# Designing a minibinder against a Fomitopsidaceae BTB domain-containing protein

The target is a BTB domain-containing protein from Fomitopsidaceae.

Target sequence: MPNTSTQADRFEGVSTTGGHQSPQRHERFYFPDGNVIFRAEDVLFNVHCYFFQQYSRGLAGMFIAAQRDPVEGSSDENPITLVQTSAVDFSRLLCIIYPHSFAEAELTTTEEWTSVLRLAHRWQSDSIVDLVTNTLPRIASLVDQIALARQYELSGIIGPAARLLCIRAEPLSLTETRRLGADAGHAIWRLRERYRSGWNNRAAVVQEGDERLMQAFDELKLDST

Starting binder: MSRRERRLERAYETLTTLYERHLETASAVESGRATDEEFDRAERRARAASKEWDEAREAVARR

The predicted pose of the binder on its target:
């Protein structure tokens, strides 16, 4: 298969998908009254800079620097390029900023919310990270909650999720263990053994389980805050 | 909101409610205010709610 990518992509910092063809306007997130044009992969977005200035410390700084060049982000031909950012991830973040409905959440799956979390964490959007942190406990599996909380340093998730894994009747599956990694899987196994082996003291383990769970995670350095 | 999403929301609310009751029952057993049988029932209910919540999440994921 021929490789048509050029060295120019490396020198200009532009994705290879935009080098030889015009990017397409996003069907939904290209607003006629937008005041900043972003490009992610082959997709153009025309949105409102206010929201990014308010919700993202990482973008606010880059956005202020970019606005010193009045041409950047002003047209389809001079967009602000979002490097290492998928168009799907960015459109899912935009679903949060521009909701289809105030009555119903548009994003419903762990995969969709992970897209939001990835960008919100990268761009230091603390209020959006908080929104994801408050949403994941309802929608994500316990092992996904722990894995995402470790990866993105989410607070308040690992302890409750680990405790539910300890109380749950089913042991960790092989897939779940691989998702958690050896250290977290071992910690959960140890905590489950303590809970299940103490017939007469299960109530005591439940009461001190939060302390013991957090201490065990601290001793194994599983809480990466 | 779809039927699957409503099921998920109800399942999560039930799980959090029954889990908190399980914690309360554990405290009550320790202080002699509840029996081991009451603890076992609260545990079974929390586990059943956890299983229903898992199934509701999987149903949403398949849509």
């Amino acid at each position: 298969m021929p490789n048509t990518s050029t060295q120019a992509d490396r020198f200009e910092g532009v994705s290879t998908t935009g080098g030889h063809q015009s990017p397409q306007r996003h069907e939904r997130f290209y607003f006629p009254d937008g005041n900043v044009i972003f490009r992610a992969e082959d997709v153009l977005f025309n949105v409102h800079c206010y929201f990014f200035q308010q919700y993202s410390r990482g973008l606010a700084g880059m956005f202020i620097a970019a606005q010193r060049d009045p041409v950047e982000g002003s047209s389809d031909e001079n967009p602000i390029t979002l490097v290492q950012t998928s168009a799907v991830d960015f459109s899912r973040l935009l679903c949060i900023i521009y909701p289809h409905s105030f009555a119903e959440a548009e994003l419903t799956t762990t995969e969709e919310w992970t897209s939001v979390l990835r960008l919100a964490h990268r761009w230091q959007s603390d209020s959006i990270v908080d929104l994801v942190t408050n949403t994941l406990p309802r929608i994500a599996s316990l092992v996904d909650q722990i894995a995402l909380a470790r990866q993105y340093e989410l607070s308040g998730i690992i302890g409750p999720a680990a405790r539910l894994l300890c109380i749950r009747a089913e042991p960790l599956s092989l897939t779940e263990t691989r998702r958690l990694g050896a250290d977290a899987g071992h910690a959960i196994w140890r905590l489950r053994e303590r809970y299940r082996s103490g017939w007469n003291n299960r109530a005591a383990v439940v009461q001190e389980g939060d302390e013991r769970l957090m201490q065990a995670f601290d001793e194994l350095k599983l809480d990466s805050t | 909101m779809s039927r699957r999403e409503r099921r998920l929301e109800r399942a999560y609310e039930t799980l959090t409610t029954l889990y908190e009751r399980h914690l309360e029952t554990a405290s009550a057993v320790e202080s002699g205010r509840a029996t081991d049988e009451e603890f076992d029932r609260a545990e079974r209910r929390a586990r059943a709610a956890s299983k229903e919540w898992d199934e509701a999440r999987e149903a949403v994921a398949r849509r």

Every structure and outcome here reflects a computed picture of the interface rather than a laboratory measurement.

## 1. R63L

The first candidate replaces the binder's C-terminal Arg63, which hydrogen-bonds to target Thr108, with leucine. The change is predicted to diminish binding sharply. Leucine finds no lasting partner, and binder Ala26 loses contact with target Val206. The missing hydrogen bond may contribute, and the starting design remains the incumbent.

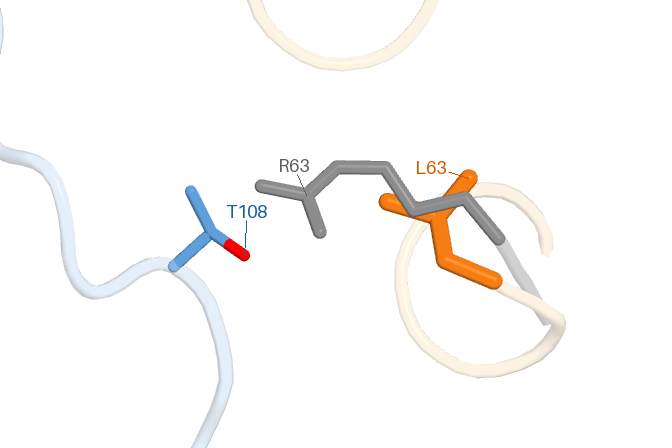
R63L beside target Thr108, with the old side chain in gray, the new one in orange and target residues in blue. Only one of the repeated predictions is pictured each time, with dashes for its possible hydrogen bonds; some don't hold up in repeat predictions, and the text doesn't count them.

## 2. A26F

Ala26, in the binder's first helix, rests against target Ala203 and Val206. Phenylalanine here is expected to reduce affinity. The ring reaches target Tyr195, Gly209 and Leu213 instead, while binder Leu23 and Phe39 lose their respective contacts with Val206 and Ala203. Its bulk probably disturbs the close fit that alanine allows.

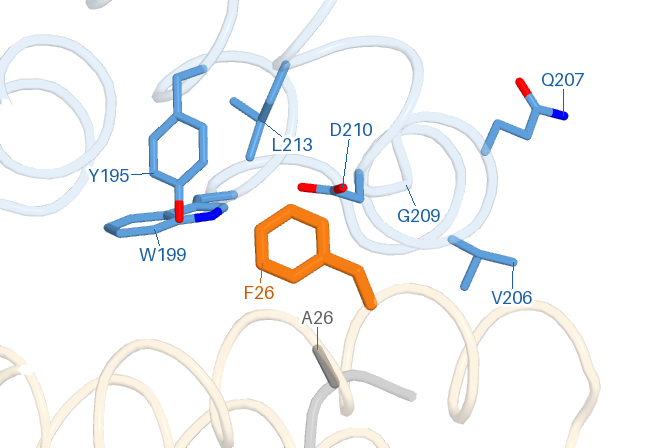
A26F among target residues including Tyr195, Val206, Gly209 and Leu213.

## 3. E5S

Serine replaces Glu5, which lies against target Thr108 early in the first helix. Predicted binding is essentially unchanged, and the incumbent stays. Serine makes no consistent contact with the target, so the glutamate's contact seems to be worth little.

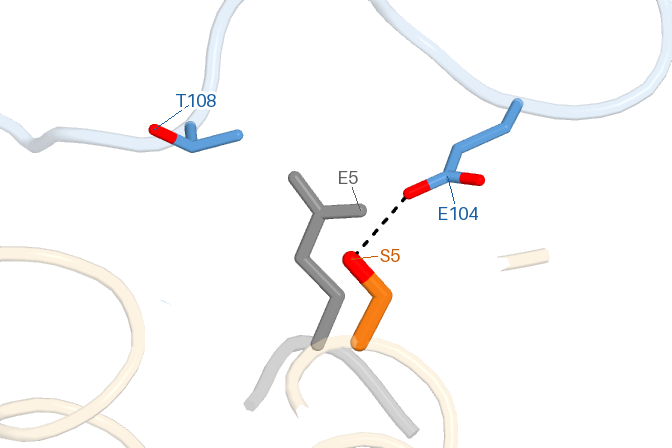
E5S with target Glu104 and Thr108.

## 4. E30Q

At the other end of that helix, Glu30 touches target Ala204 and Gln207. Swapping it for glutamine is expected to enhance affinity, and this candidate becomes the incumbent. Gln30 settles against target Ala203 and Ala204, where a neutral amide is plausibly easier to shield from water than a carboxylate.

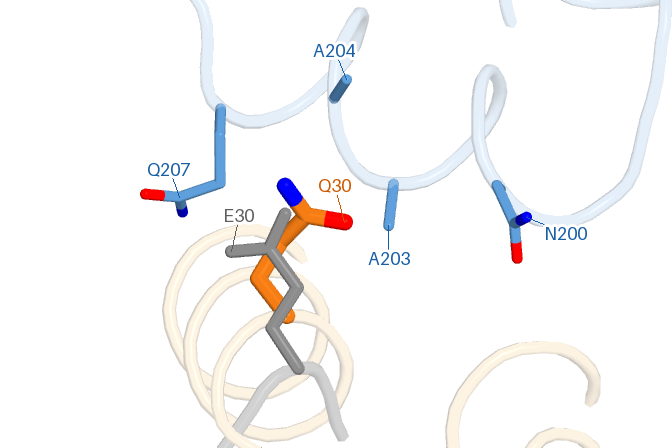
E30Q near target Asn200, Ala203, Ala204 and Gln207.

## 5. R57K

Arg57, in the binder's second helix, lies along target Ile139, Ala140 and Ser141. Exchanging it for lysine is predicted to be severely damaging. The binder can no longer be placed reliably, leaving no new contacts to interpret. Positive charge alone appears insufficient; arginine's reach or flat guanidinium group may matter.

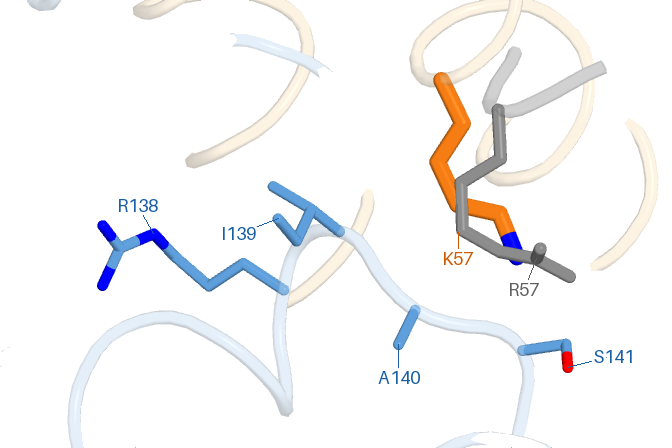
R57K alongside target Arg138, Ile139, Ala140 and Ser141.

## 6. L8W

This candidate puts tryptophan in place of the first helix's Leu8, which only grazes target Arg138 and Ile139 in the incumbent. Affinity is expected to fall steeply. No trustworthy binding arrangement emerges, perhaps because the indole cannot fit the space that leucine occupies.

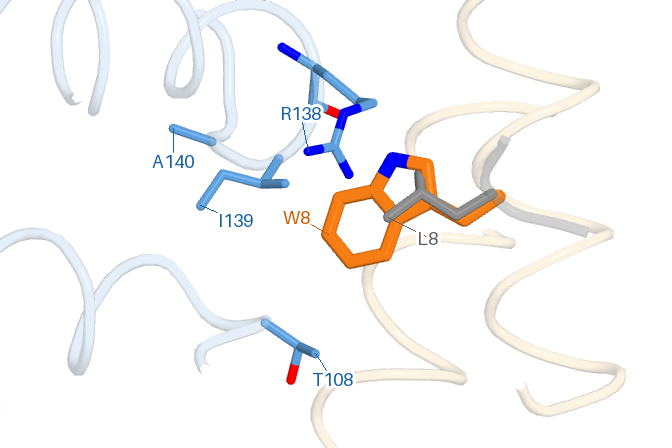
L8W, overlaid on the incumbent's pose, with target Thr108, Arg138, Ile139 and Ala140.

## 7. F39K

Phe39 in the second helix covers target Arg202, Ala203 and Val206. Lysine in its place is predicted to diminish binding greatly. It keeps only the Ala203 contact, and binder Glu43 loses its salt bridge to Arg202. Contacts gained by binder Val60 and Arg63 with target Thr108 do not compensate. The likely cost is trading a broad hydrophobic face for a positive charge near an arginine.

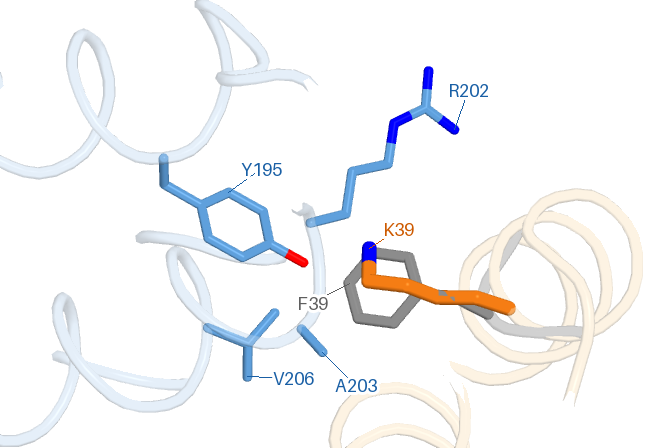
F39K with target Tyr195, Arg202, Ala203 and Val206.

## 8. R47F

Midway along the second helix, Arg47 hydrogen-bonds to the backbone of target Ile167 and touches Ala169. A change to phenylalanine is predicted to be highly damaging. The ring lies against target Ile167, Arg168 and Ala169 but cannot make that hydrogen bond, suggesting that this stretch of backbone needs a polar partner more than extra packing.

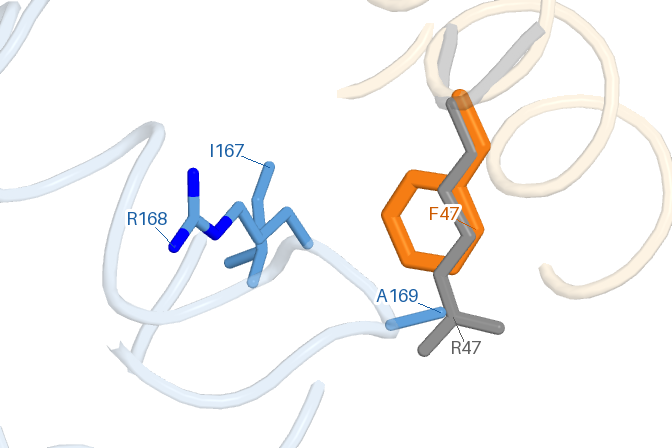
R47F beside target Ile167, Arg168 and Ala169.

## 9. R47D

The same Arg47, with its bond to the target's Ile167 backbone, now becomes aspartate. The charge reversal is predicted to be tolerated, though it does not displace the incumbent. Asp47 hydrogen-bonds to the backbone of target Ala169, while binder Leu15 loses contact with target Leu164. Taken with the phenylalanine result, this suggests that bonding to the backbone matters more than the sign of the charge.

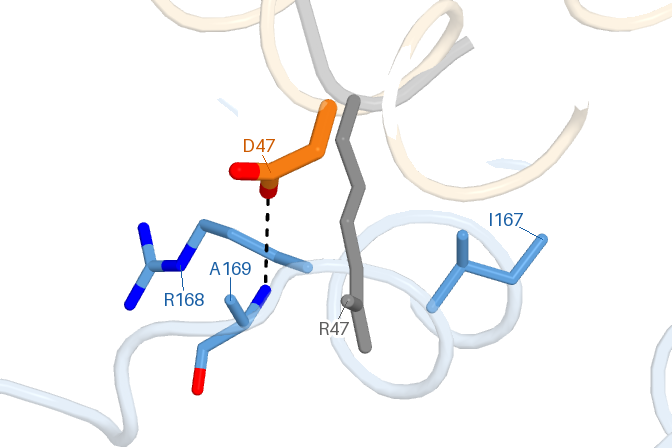
R47D beside target Ile167, Arg168 and Ala169.

## 10. L8E

Glutamate is next at binder Leu8, on the fringe of target Arg138 and Ile139. It is expected to reduce affinity drastically. As with tryptophan, the binder's placement becomes uncertain. Leucine's slight contacts do not explain such sensitivity; a medium-sized hydrophobic residue may help hold the binder's own helices together.

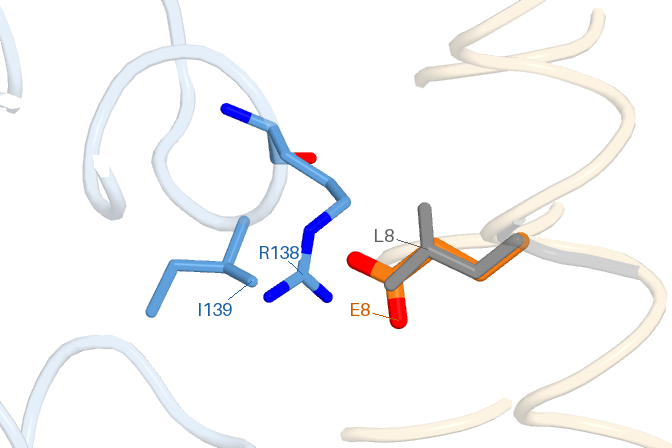
L8E, overlaid on the incumbent's pose, with target Arg138 and Ile139.

## 11. E43Q

Glu43 in the second helix leans on target Tyr195, hydrogen-bonds to it and forms a salt bridge with target Arg202. Converting it to glutamine is predicted to diminish binding. The hydrogen bond survives, but the salt bridge goes, as does packing by binder Leu15, Ala26 and Val29. Binder His22 gains a hydrogen bond to Tyr195, apparently too little to offset those losses.

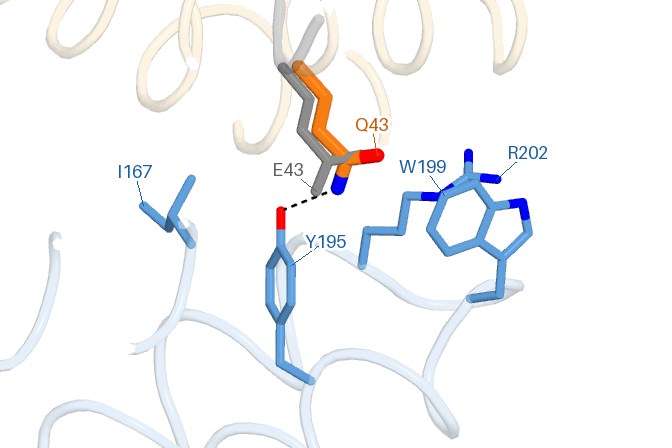
E43Q among target Ile167, Tyr195, Trp199 and Arg202.

## 12. D54E

Asp54, also in the second helix, has no regular partner on the target. Lengthening it to glutamate is predicted to boost binding, and the change joins E30Q in the incumbent. Glu54 forms a salt bridge with target Arg168, presumably because the extra methylene brings its carboxylate within reach.

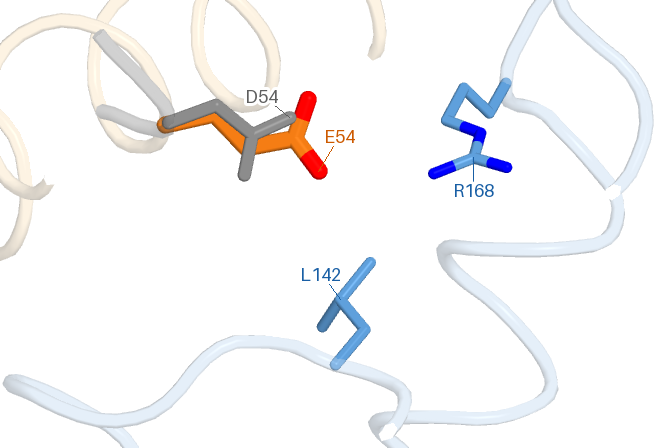
D54E with target Leu142 and Arg168.

## 13. E43A

Alanine now replaces binder Glu43, the partner of target Tyr195 and Arg202. A large reduction in affinity is expected. Ala43 merely brushes Tyr195, and added packing by binder Gln30 and Arg47 does not rescue it. Glutamine kept one of the two polar interactions and alanine keeps neither, so both probably contribute.

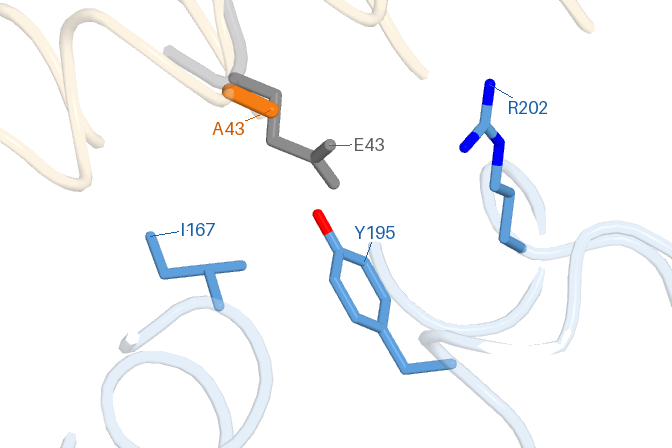
E43A with target Ile167, Tyr195 and Arg202.

## 14. H22F

His22 in the first helix sits against target Val206. Replacing it with phenylalanine is predicted to be advantageous, and the change is carried forward. Phe22 spans target Ile167 and Val206, and binder Phe39 gains contact with target Tyr195. A nonpolar side chain likely suits those two aliphatic residues better than the polar imidazole does.

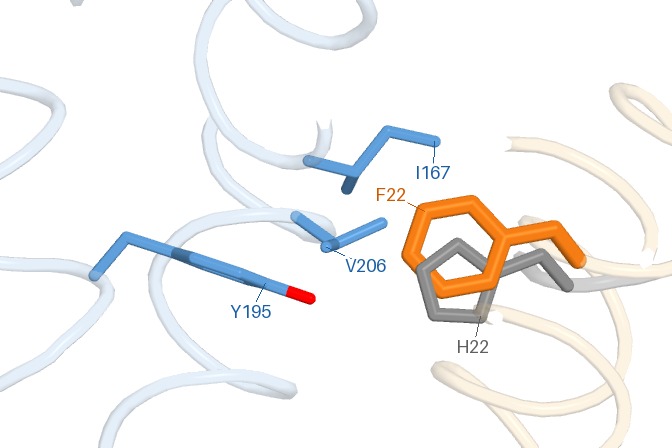
H22F among target Ile167, Tyr195 and Val206.

## 15. E5I

In the incumbent, binder Glu5 sits near the like charge of target Glu104. Isoleucine here is expected to leave affinity about the same and is not adopted. It skims target Thr108, while binder Met1 loses its backbone hydrogen bond to Glu104. Given the similar result with serine, this position seems to contribute little.

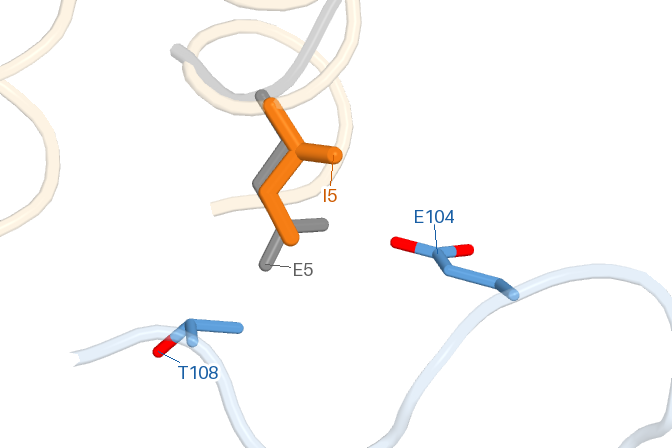
E5I near target Glu104 and Thr108.

## 16. R57F

Phenylalanine takes the place of binder Arg57, which still runs along target Ile139, Ala140 and Ser141. Binding is predicted to diminish severely. The binder has no dependable placement on the target. Since neither lysine's charge nor a flat ring substitutes, the site may need arginine's combination of length, shape and polarity.

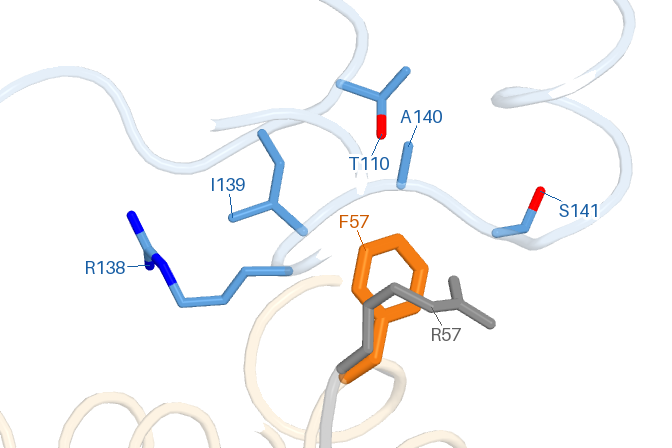
R57F, overlaid on the incumbent's pose, with target Thr110 and Arg138 through Ser141.

## 17. F22L

Binder Phe22, lying against target Ile167 and Val206, becomes leucine. This is predicted to be tolerated, without a clear gain, so phenylalanine stays. Leucine touches the same two residues, suggesting that hydrophobic contact counts here more than aromaticity.

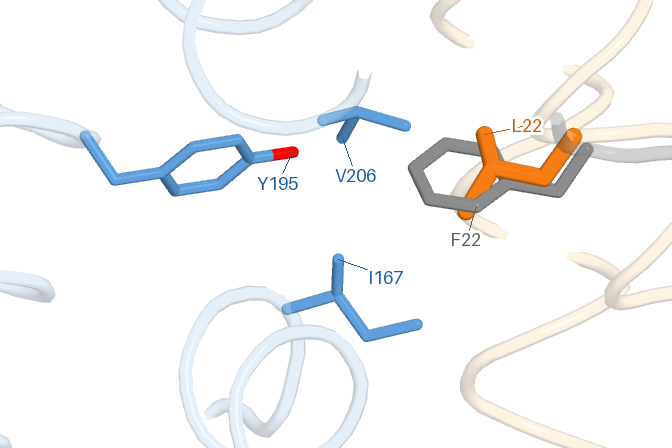
F22L among target Ile167, Tyr195 and Val206.

## The best design and what the target favors

The best design carries H22F+E30Q+D54E. Together these changes are expected to enhance affinity greatly over the start, and the interface is modelled with confidence.

Final binder: MSRRERRLERAYETLTTLYERFLETASAVQSGRATDEEFDRAERRARAASKEWEEAREAVARR

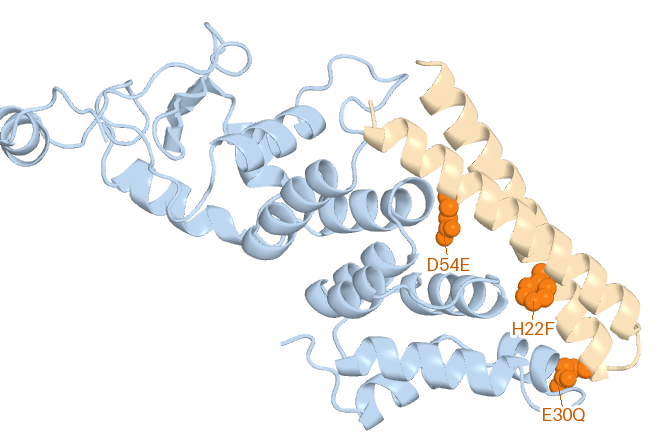
The final complex, with the target in pale blue, the binder in pale orange and side chains that differ from the start as orange spheres.

The predictions favor a hydrophobic center over target Ile167, Ala203 and Val206, built from phenylalanine or leucine at binder position 22, a small residue at 26 and phenylalanine at 39, with neutral glutamine at 30 on its edge. Around it, they favor glutamates at binder positions 43 and 54 to pair with target Arg202 and Arg168, and a residue at 47 that can hydrogen-bond to the target's backbone. Binder Tyr12, Leu15, Tyr19, Asp40 and Trp53 also line the interface, though none is tested by a change.

Binder Leu8 and Arg57 are best retained, as is Arg63, even though its hydrogen bond is absent from the final model. Position 5 appears permissive. The predictions argue against bulk at 26, positive charge at 39, removal of the acid at 43, a nonpolar ring at 47, and a very large or acidic side chain at 8.